# Side-chain swaps in a nanobody against a DUF4232 protein

The site on the DUF4232 domain-containing protein from Allokutzneria posed a problem of mixed chemistry. Its strands and loops placed valine and isoleucine side chains among threonines, glutamines and charged residues. A binder had to cover the nonpolar groups while leaving their polar neighbours either a partner or access to water.

Target sequence: MNRNTVVRGITAAAVAFGGLAVATTGVANAGTPAPCTASELTATAGDGQQGQDPLFRQLVVEFKAKDGVHCQLKGLPGELTFYKDGKPIPVTPKVKDADRAQVIDVRGIDTATLIVDIPKDGAPVTPTDEVSFTLPSANADVIRLPYTAGVAETPTISPVIGPTG

Starting nanobody sequence: QVQLQESGGGLVQPGGSLRLSCAASGSSFFVFKVGWYRQTPGNQRELVATIRGDGSTGYADSLKGRFTISRENAENTVYLQMNSLKPEDTAIYYCKYLVRLYDEYAQFYWGQGTQVTVSS

A model of the two together, with the target as the first chain:
Amino acid sequence: MNRNTVVRGITAAAVAFGGLAVATTGVANAGTPAPCTASELTATAGDGQQGQDPLFRQLVVEFKAKDGVHCQLKGLPGELTFYKDGKPIPVTPKVKDADRAQVIDVRGIDTATLIVDIPKDGAPVTPTDEVSFTLPSANADVIRLPYTAGVAETPTISPVIGPTG
Amino acid sequence: QVQLQESGGGLVQPGGSLRLSCAASGSSFFVFKVGWYRQTPGNQRELVATIRGDGSTGYADSLKGRFTISRENAENTVYLQMNSLKPEDTAIYYCKYLVRLYDEYAQFYWGQGTQVTVSS
Repeated sequence: MNRNTVVRGITAAAVAFGGLAVATTGVANAGTPAPCTASELTATAGDGQQGQDPLFRQLVVEFKAKDGVHCQLKGLPGELTFYKDGKPIPVTPKVKDADRAQVIDVRGIDTATLIVDIPKDGAPVTPTDEVSFTLPSANADVIRLPYTAGVAETPTISPVIGPTG
Repeated sequence: QVQLQESGGGLVQPGGSLRLSCAASGSSFFVFKVGWYRQTPGNQRELVATIRGDGSTGYADSLKGRFTISRENAENTVYLQMNSLKPEDTAIYYCKYLVRLYDEYAQFYWGQGTQVTVSS
């Protein structure tokens, strides 16, 4: 009897939004490449502009898509952290050029590039052996890389740059 | 603004050598890295060699030992020395600079390309 009453329609089973999780995965922008995950990329760190910039050294990270991958990056790295012997050296970076962020298509031979500017002089350099940050991606996967050049306050981050379209 | 000029391409016999140049000019800018890429007929553009600001280099595995990238810092010019050339090296070769204009944002600039043809 009370079946009608409760409007079992609430069985909101419809609330089986569980299917939602699957559906959302399935409808994540057909035709638009998905945001990059760390597993889709090979990341390498290097030093840029050594000897050319009198005030800053650069941590330069290149992201290359693995074979057959096409994914997207945009914006700033998050949670930038340096390490020495497993101990975090947190920094509060300044942001440069946030208004220049573009969607970057990572695929094939072209890499996407992150640049972190680190002061050369003035402040004491703290020794490092590793750096981490979250990808500039909706996935925000963590990237950890060797980095031994040291860090001084205050680093500057800027949006990832690379091929567009 | 940065302008790139590649030169040094041309026709060469198998086993020969060529030296490509890519000169960058413009307002004040800082160079983060430079790459040489090539596009062979019927294939995607591929990275040949790269040199970073710290002078470190990288090469495509298939080209290791035959090609050498180098840089003249004072001239903002990057070279690709190509030795022991083979017909499969026939391609348009492009340089690509990652630079930052002073007080601006970093971005890539491409050269227009220079043709290398290896044929008897």

All structures were computed, and each binding outcome is a prediction drawn from the modelled interface rather than a measurement. Numbering is sequential along each chain and follows no antibody scheme. Residues belong to the nanobody unless marked as the target's. Each variant was built from, and compared with, the best design so far, called the template.

## 1. V31I

V31, in CDR1, made a backbone hydrogen bond to target Q52. The V31I variant was predicted to bind about as well as the starting design, which remained the template. I31 only grazed target Q49, the hydrogen bond disappeared, and D54 stopped packing against target D47. The extra carbon apparently found little to cover.

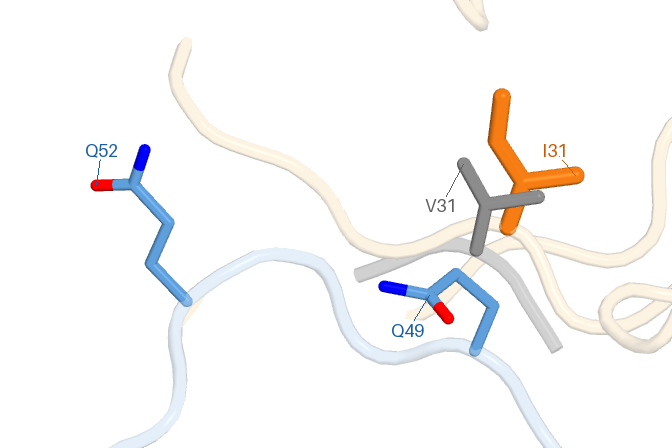
V31I beside target Q49 and Q52, with the old side chain in gray, the new one in orange and target residues in blue. In every panel, a dashed line is a polar contact in that particular model; some don't hold up in repeat predictions, and the text doesn't count them.

## 2. F30V

F30, also in CDR1, lay against target loop residues Q49, Q52 and D53. In the F30V variant, predicted recognition of the target improved, and this became the template.

V30 kept target Q49 and D53, and K33 gained a hydrogen bond to the backbone of target T111. V31 lost its bond to target Q52, while K33 and D54 lost packing against target E62 and D47, respectively. The smaller side chain may have let the nanobody settle more comfortably against the site.

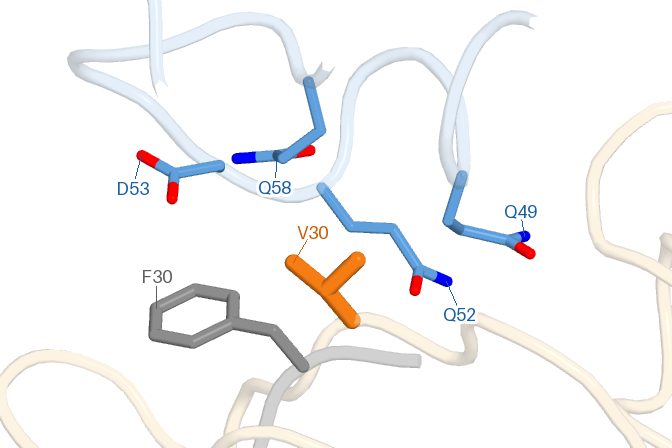
F30V with target Q49, Q52, D53 and Q58.

## 3. V31P and Y102L

This variant paired V31P with the CDR3 swap Y102L. V31 had brushed target Q49, and Y102 had rested on target P54 and L55. For the pair, predicted binding was much lower, and neither swap was kept. The complex could not be modelled with confidence. Proline may have distorted CDR1, or leucine may have replaced the aromatic ring poorly, but the effects could not be separated.

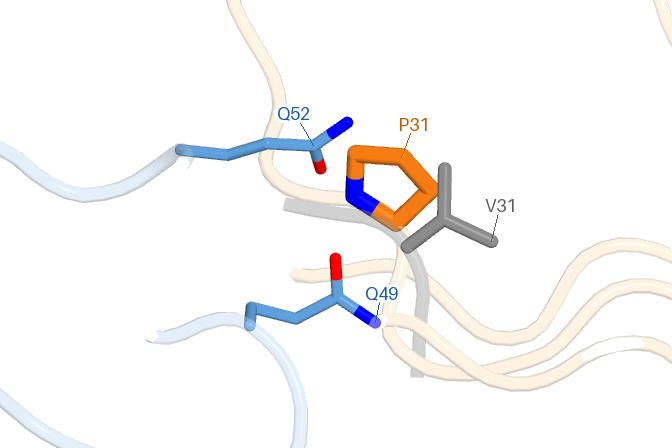
V31P with target Q49 and Q52.

## 4. F108I

F108, in CDR3, covered target I161, G162 and P163. The F108I variant was expected to bind less avidly than the template and was dropped. I108 made only marginal contact with target G162. Hydrophobicity alone seemed insufficient here, probably because the shorter, branched side chain lacked the ring's reach and flat face.

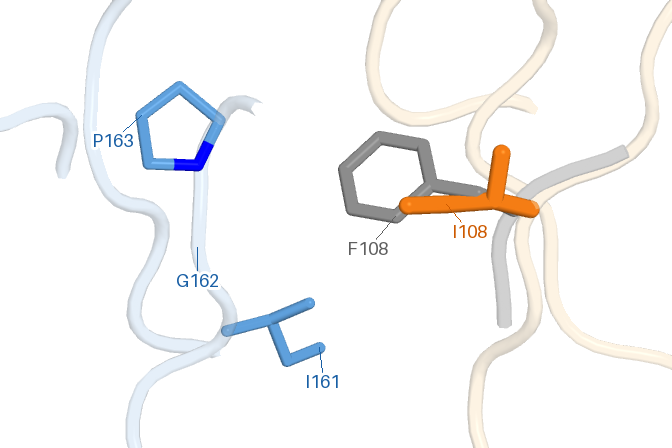
F108I with target I161, G162 and P163.

## 5. Y105T

Y105, in CDR3, packed against target D97 and the target's helical R100. In the Y105T variant, computed recognition was far poorer than in the template, so tyrosine stayed. T105 formed a hydrogen bond to target D97, but the ring's packing was gone, and framework residue L47 lost contact with target D110. An added polar bond apparently could not replace a broad aromatic surface.

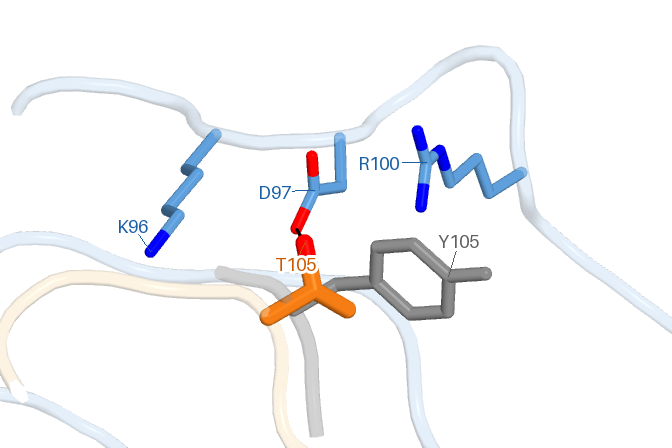
Y105T with target K96, D97 and R100.

## 6. R100Y

The nanobody's own R100, in CDR3, formed a salt bridge with target D117 while lying near the like charge of target K96. For R100Y, predicted binding was much lower, and the swap was discarded. No reliable binding arrangement emerged. A neutral tyrosine removed both the attraction and the repulsion, so the result suggested that the salt bridge mattered more, although the ring may also have fitted poorly.

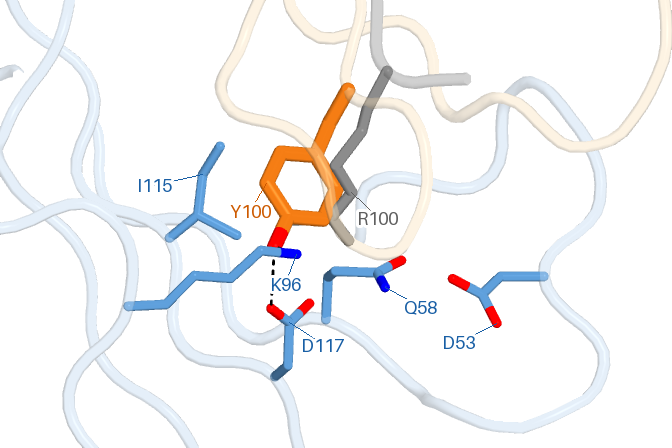
R100Y with target D53, Q58, K96, I115 and D117.

## 7. D54S

D54, in CDR2, lightly touched target G46 and D47. The D54S variant was predicted to bind about as well as the template, which was left unchanged.

S54 had no consistent partner. Elsewhere, the nanobody's K96 and F108 reached target T164 and Y102 reached target D53, while K33 lost its salt bridge with target E62. These changes may have cancelled, and removing a negative charge near target D47 brought no evident net benefit.

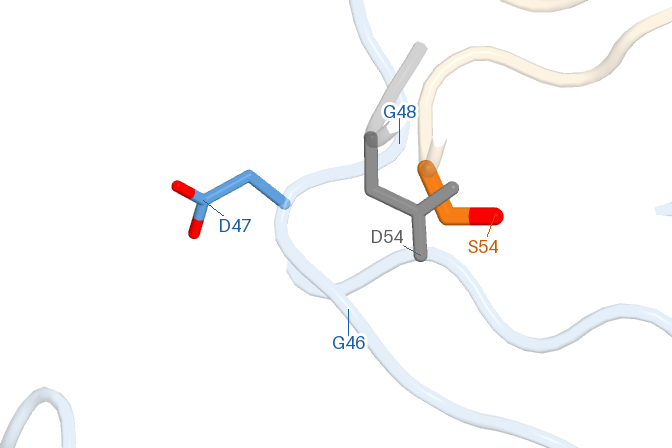
D54S with target G46, D47 and G48.

## 8. G53S

G53, in CDR2, made only faint contact with target D47. In the G53S variant, predicted recognition improved over the template, and the swap was carried forward with F30V.

S53 packed against target V60 and E62 and hydrogen-bonded to that glutamate through both backbone and side chain. V31 also gained packing and a backbone-to-backbone bond with target Q49. Serine probably suited the position because it offered the carboxylate a hydroxyl while adding little bulk against the strand.

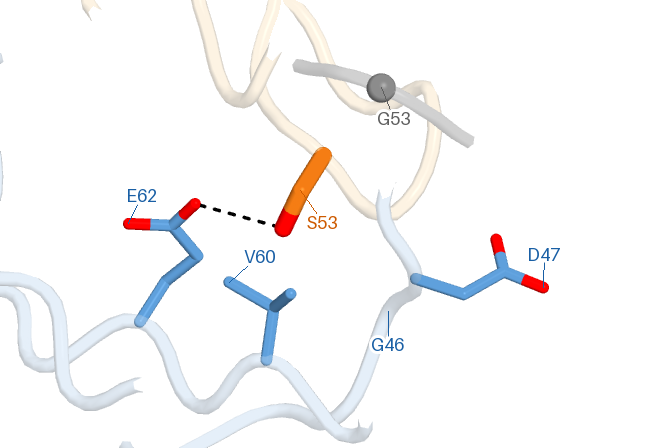
G53S with target G46, D47, V60 and E62.

## 9. F108T

In the new template, F108 still lay across target I161, G162 and P163. For F108T, modelled binding was lower, and phenylalanine was retained.

T108 made no lasting contact. S53 moved its packing from target V60 to G48 and lost its backbone bond to target E62, and V31 lost its bond to target Q49. As with isoleucine, the likely cause was a side chain too short to span this target loop.

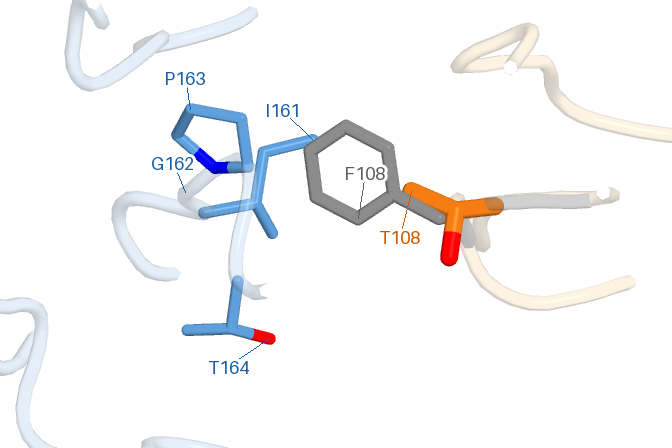
F108T with target I161, G162, P163 and T164.

## 10. S53R

S53 sat against target V60 and was hydrogen-bonded to target E62. The S53R variant was expected to bind far less avidly than the template and was set aside.

R53 instead lay along target G48, Q49 and Q58, bonding to the glycine's backbone and to target Q58. V31 lost its hold on target Q49, and F32 lost target G48. Although its charge complemented target E62, arginine formed no salt bridge there. It was probably too long, and intruded on surface that CDR1 had occupied.

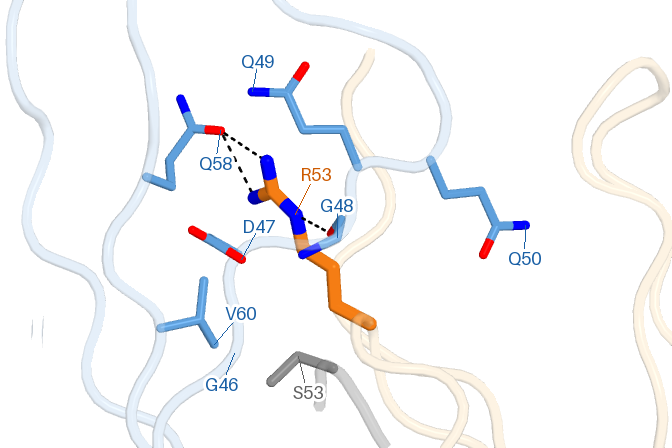
S53R with target residues including G48, Q49, Q58 and V60.

## 11. F32K

F32, in CDR1, contacted target G48 and the target strand residues Q58, V60 and I115. In the F32K variant, predicted recognition was far poorer, and the template stood. The nanobody could not be placed reliably. Lysine would plausibly have brought a charge against valine and isoleucine, shedding water without finding an acidic partner.

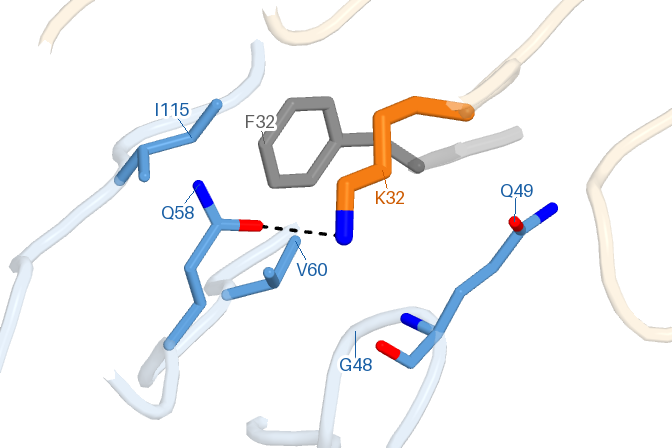
F32K with target G48, Q49, Q58, V60 and I115.

## 12. G58Q

G58, in CDR2, just reached target I109. For G58Q, computed binding was much lower, so glycine stayed.

The new glutamine skimmed target E62 and K64, and the nanobody shifted on the target. R52 gained contacts with target T44, and D54 with target G46, but V31 and F32 lost target Q49 and G48, respectively. Making room for a side chain here may have levered CDR1 away from its loop.

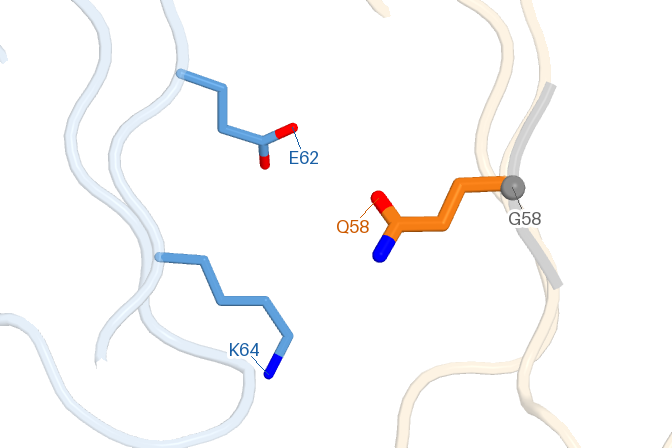
G58Q with target E62 and K64, the old binder laid onto the new pose.

## 13. T50Y

T50, in CDR2, also had slight contact with target I109. The T50Y variant was predicted to bind far less avidly than the template and was not kept. With no dependable model of the complex, contacts could not explain the loss. Crowding by the larger ring was one possibility, since a light contact need not imply spare room.

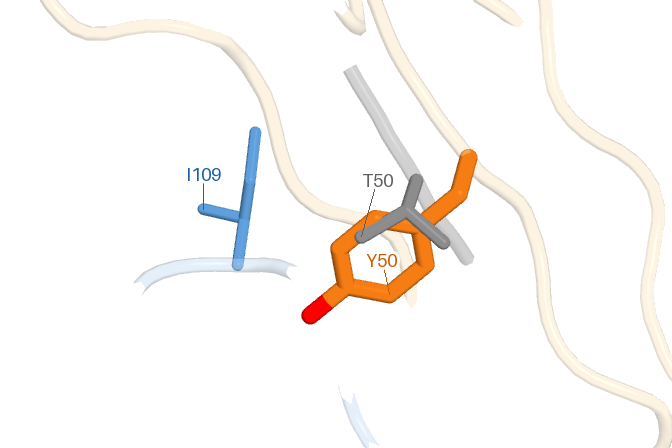
T50Y with target I109.

## 14. S56N and G58D

S56N and G58D were made together in CDR2, where S56 had no regular partner and G58 grazed target I109. In this variant, predicted recognition was far poorer than in the template, and both swaps were dropped.

N56 remained unengaged, while D58 formed a salt bridge with target K64 and packed against target I109. However, R52 lost its bond to the backbone of target I109, S53 its backbone bond to target E62, and F32 its contact with target G48. The result was consistent with a cost for bulk at position 58, though S56N may have contributed.

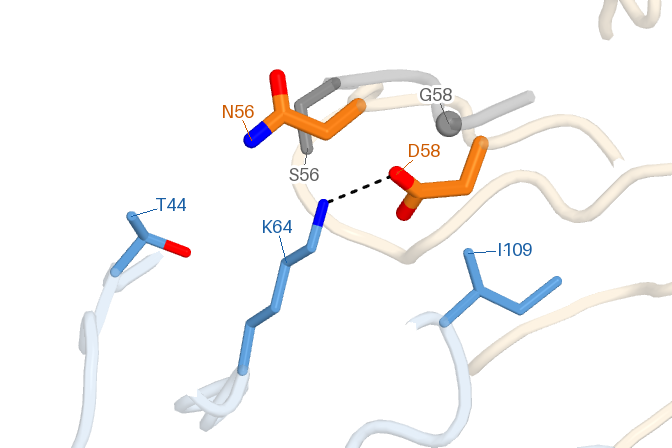
G58D and S56N with target T44, K64 and I109.

## 15. V30N and G58D

G58D was next combined with V30N. In the template, V30 now rested on target G48 and Q58, and G58 lay at the edge of target I109. For this pair, predicted binding was much lower, and the template was retained. The nanobody's position on the target was uncertain. Every replacement of G58 had accompanied a large predicted loss, so the cost of a polar residue at position 30 remained unresolved.

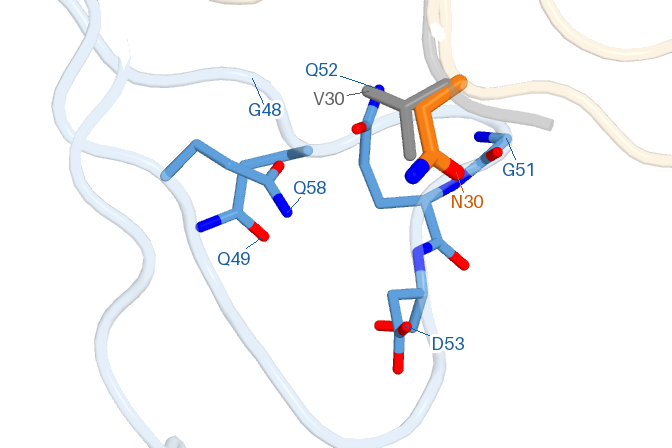
V30N with target G48, Q49, G51, Q52, D53 and Q58.

## 16. F32Y and A106P

F32Y was paired with A106P in CDR3. F32 had packed against target G48, Q58, V60 and I115, while A106 only brushed target I115 and I161. The variant was expected to bind more avidly than the template and replaced it.

Y32 kept the strand packing and added a hydrogen bond to target Q58, and P106 packed against target I161. Y105 gained packing with target D97 and a bond to the backbone of target P159. A backbone bond to target K96 passed from E104 to D103, and V31 lost its contacts with target Q49. The added hydroxyl, a stiffer CDR3 or both may have helped, but neither swap was tested alone.

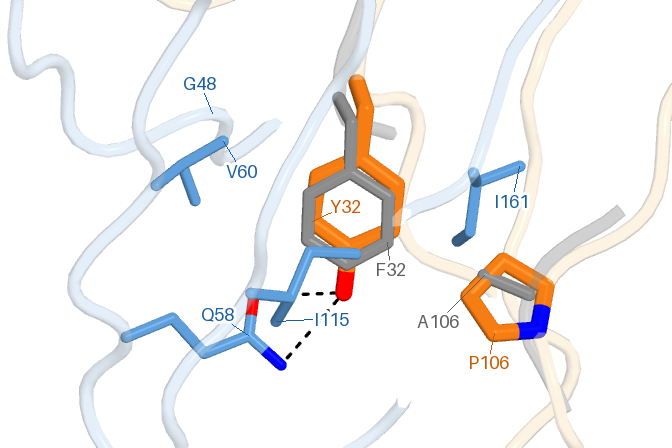
F32Y and A106P with target G48, Q58, V60, I115 and I161.

## 17. Y59G

Y59, in CDR2, made only glancing contact with target I109. In the Y59G variant, computed recognition was far poorer than in the template, and tyrosine was kept. G59 touched the same residue just as lightly, so the contacts did not explain the loss. The tyrosine may have supported the nanobody's own structure, which a flexible glycine could have loosened.

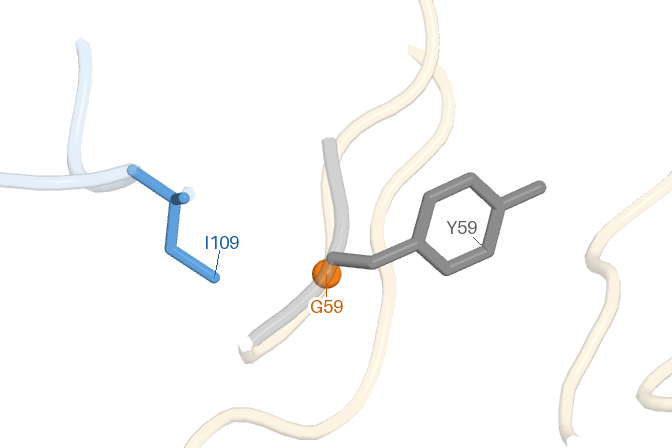
Y59G with target I109.

## The resulting design and the preferences of the site

The best design was variant 16, which carried F30V, F32Y, G53S and A106P. Its predicted binding was far better than that of the starting nanobody, and its interface was modelled with confidence.

Final nanobody sequence: QVQLQESGGGLVQPGGSLRLSCAASGSSFVVYKVGWYRQTPGNQRELVATIRSDGSTGYADSLKGRFTISRENAENTVYLQMNSLKPEDTAIYYCKYLVRLYDEYPQFYWGQGTQVTVSS

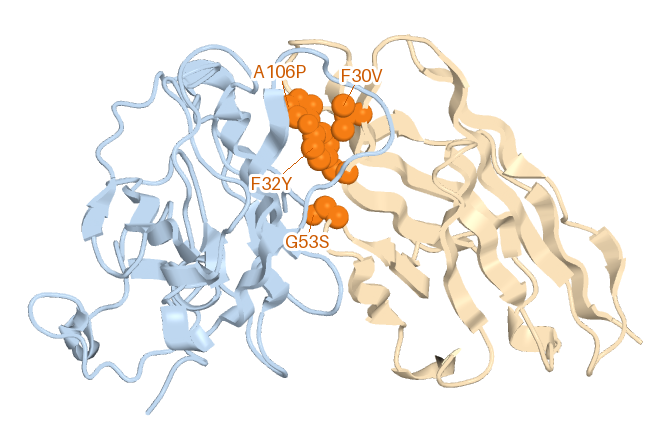
The whole final complex, with the target in pale blue, the binder in pale orange and the side chains that differ from the start as orange spheres.

The predictions favored aromatic rings at positions 32, 105 and 108. Y32 covered target V60 and I115 while bonding to target Q58. Y105 and F108 joined L98 and P106 around target I161, with Y105 also reaching target D97 and R100. Position 30 differed, preferring a compact valine to phenylalanine.

Among polar residues, the predictions favored a small hydrogen-bond donor at position 53, facing target E62, and arginine at position 100, facing target D117. In the final model, K33 also bonded to target T111 and T113, and R52 to the backbone of target I109, although neither position was varied.

The predictions disfavored shorter side chains at 105 and 108, lysine at 32, added bulk at 50 and 58, arginine at 53 and glycine at 59. New hydrogen bonds or salt bridges did not ensure better predicted binding. The favored changes were modest ones that preserved the aromatic cover over the target's nonpolar patches and supplied short polar contacts beside them.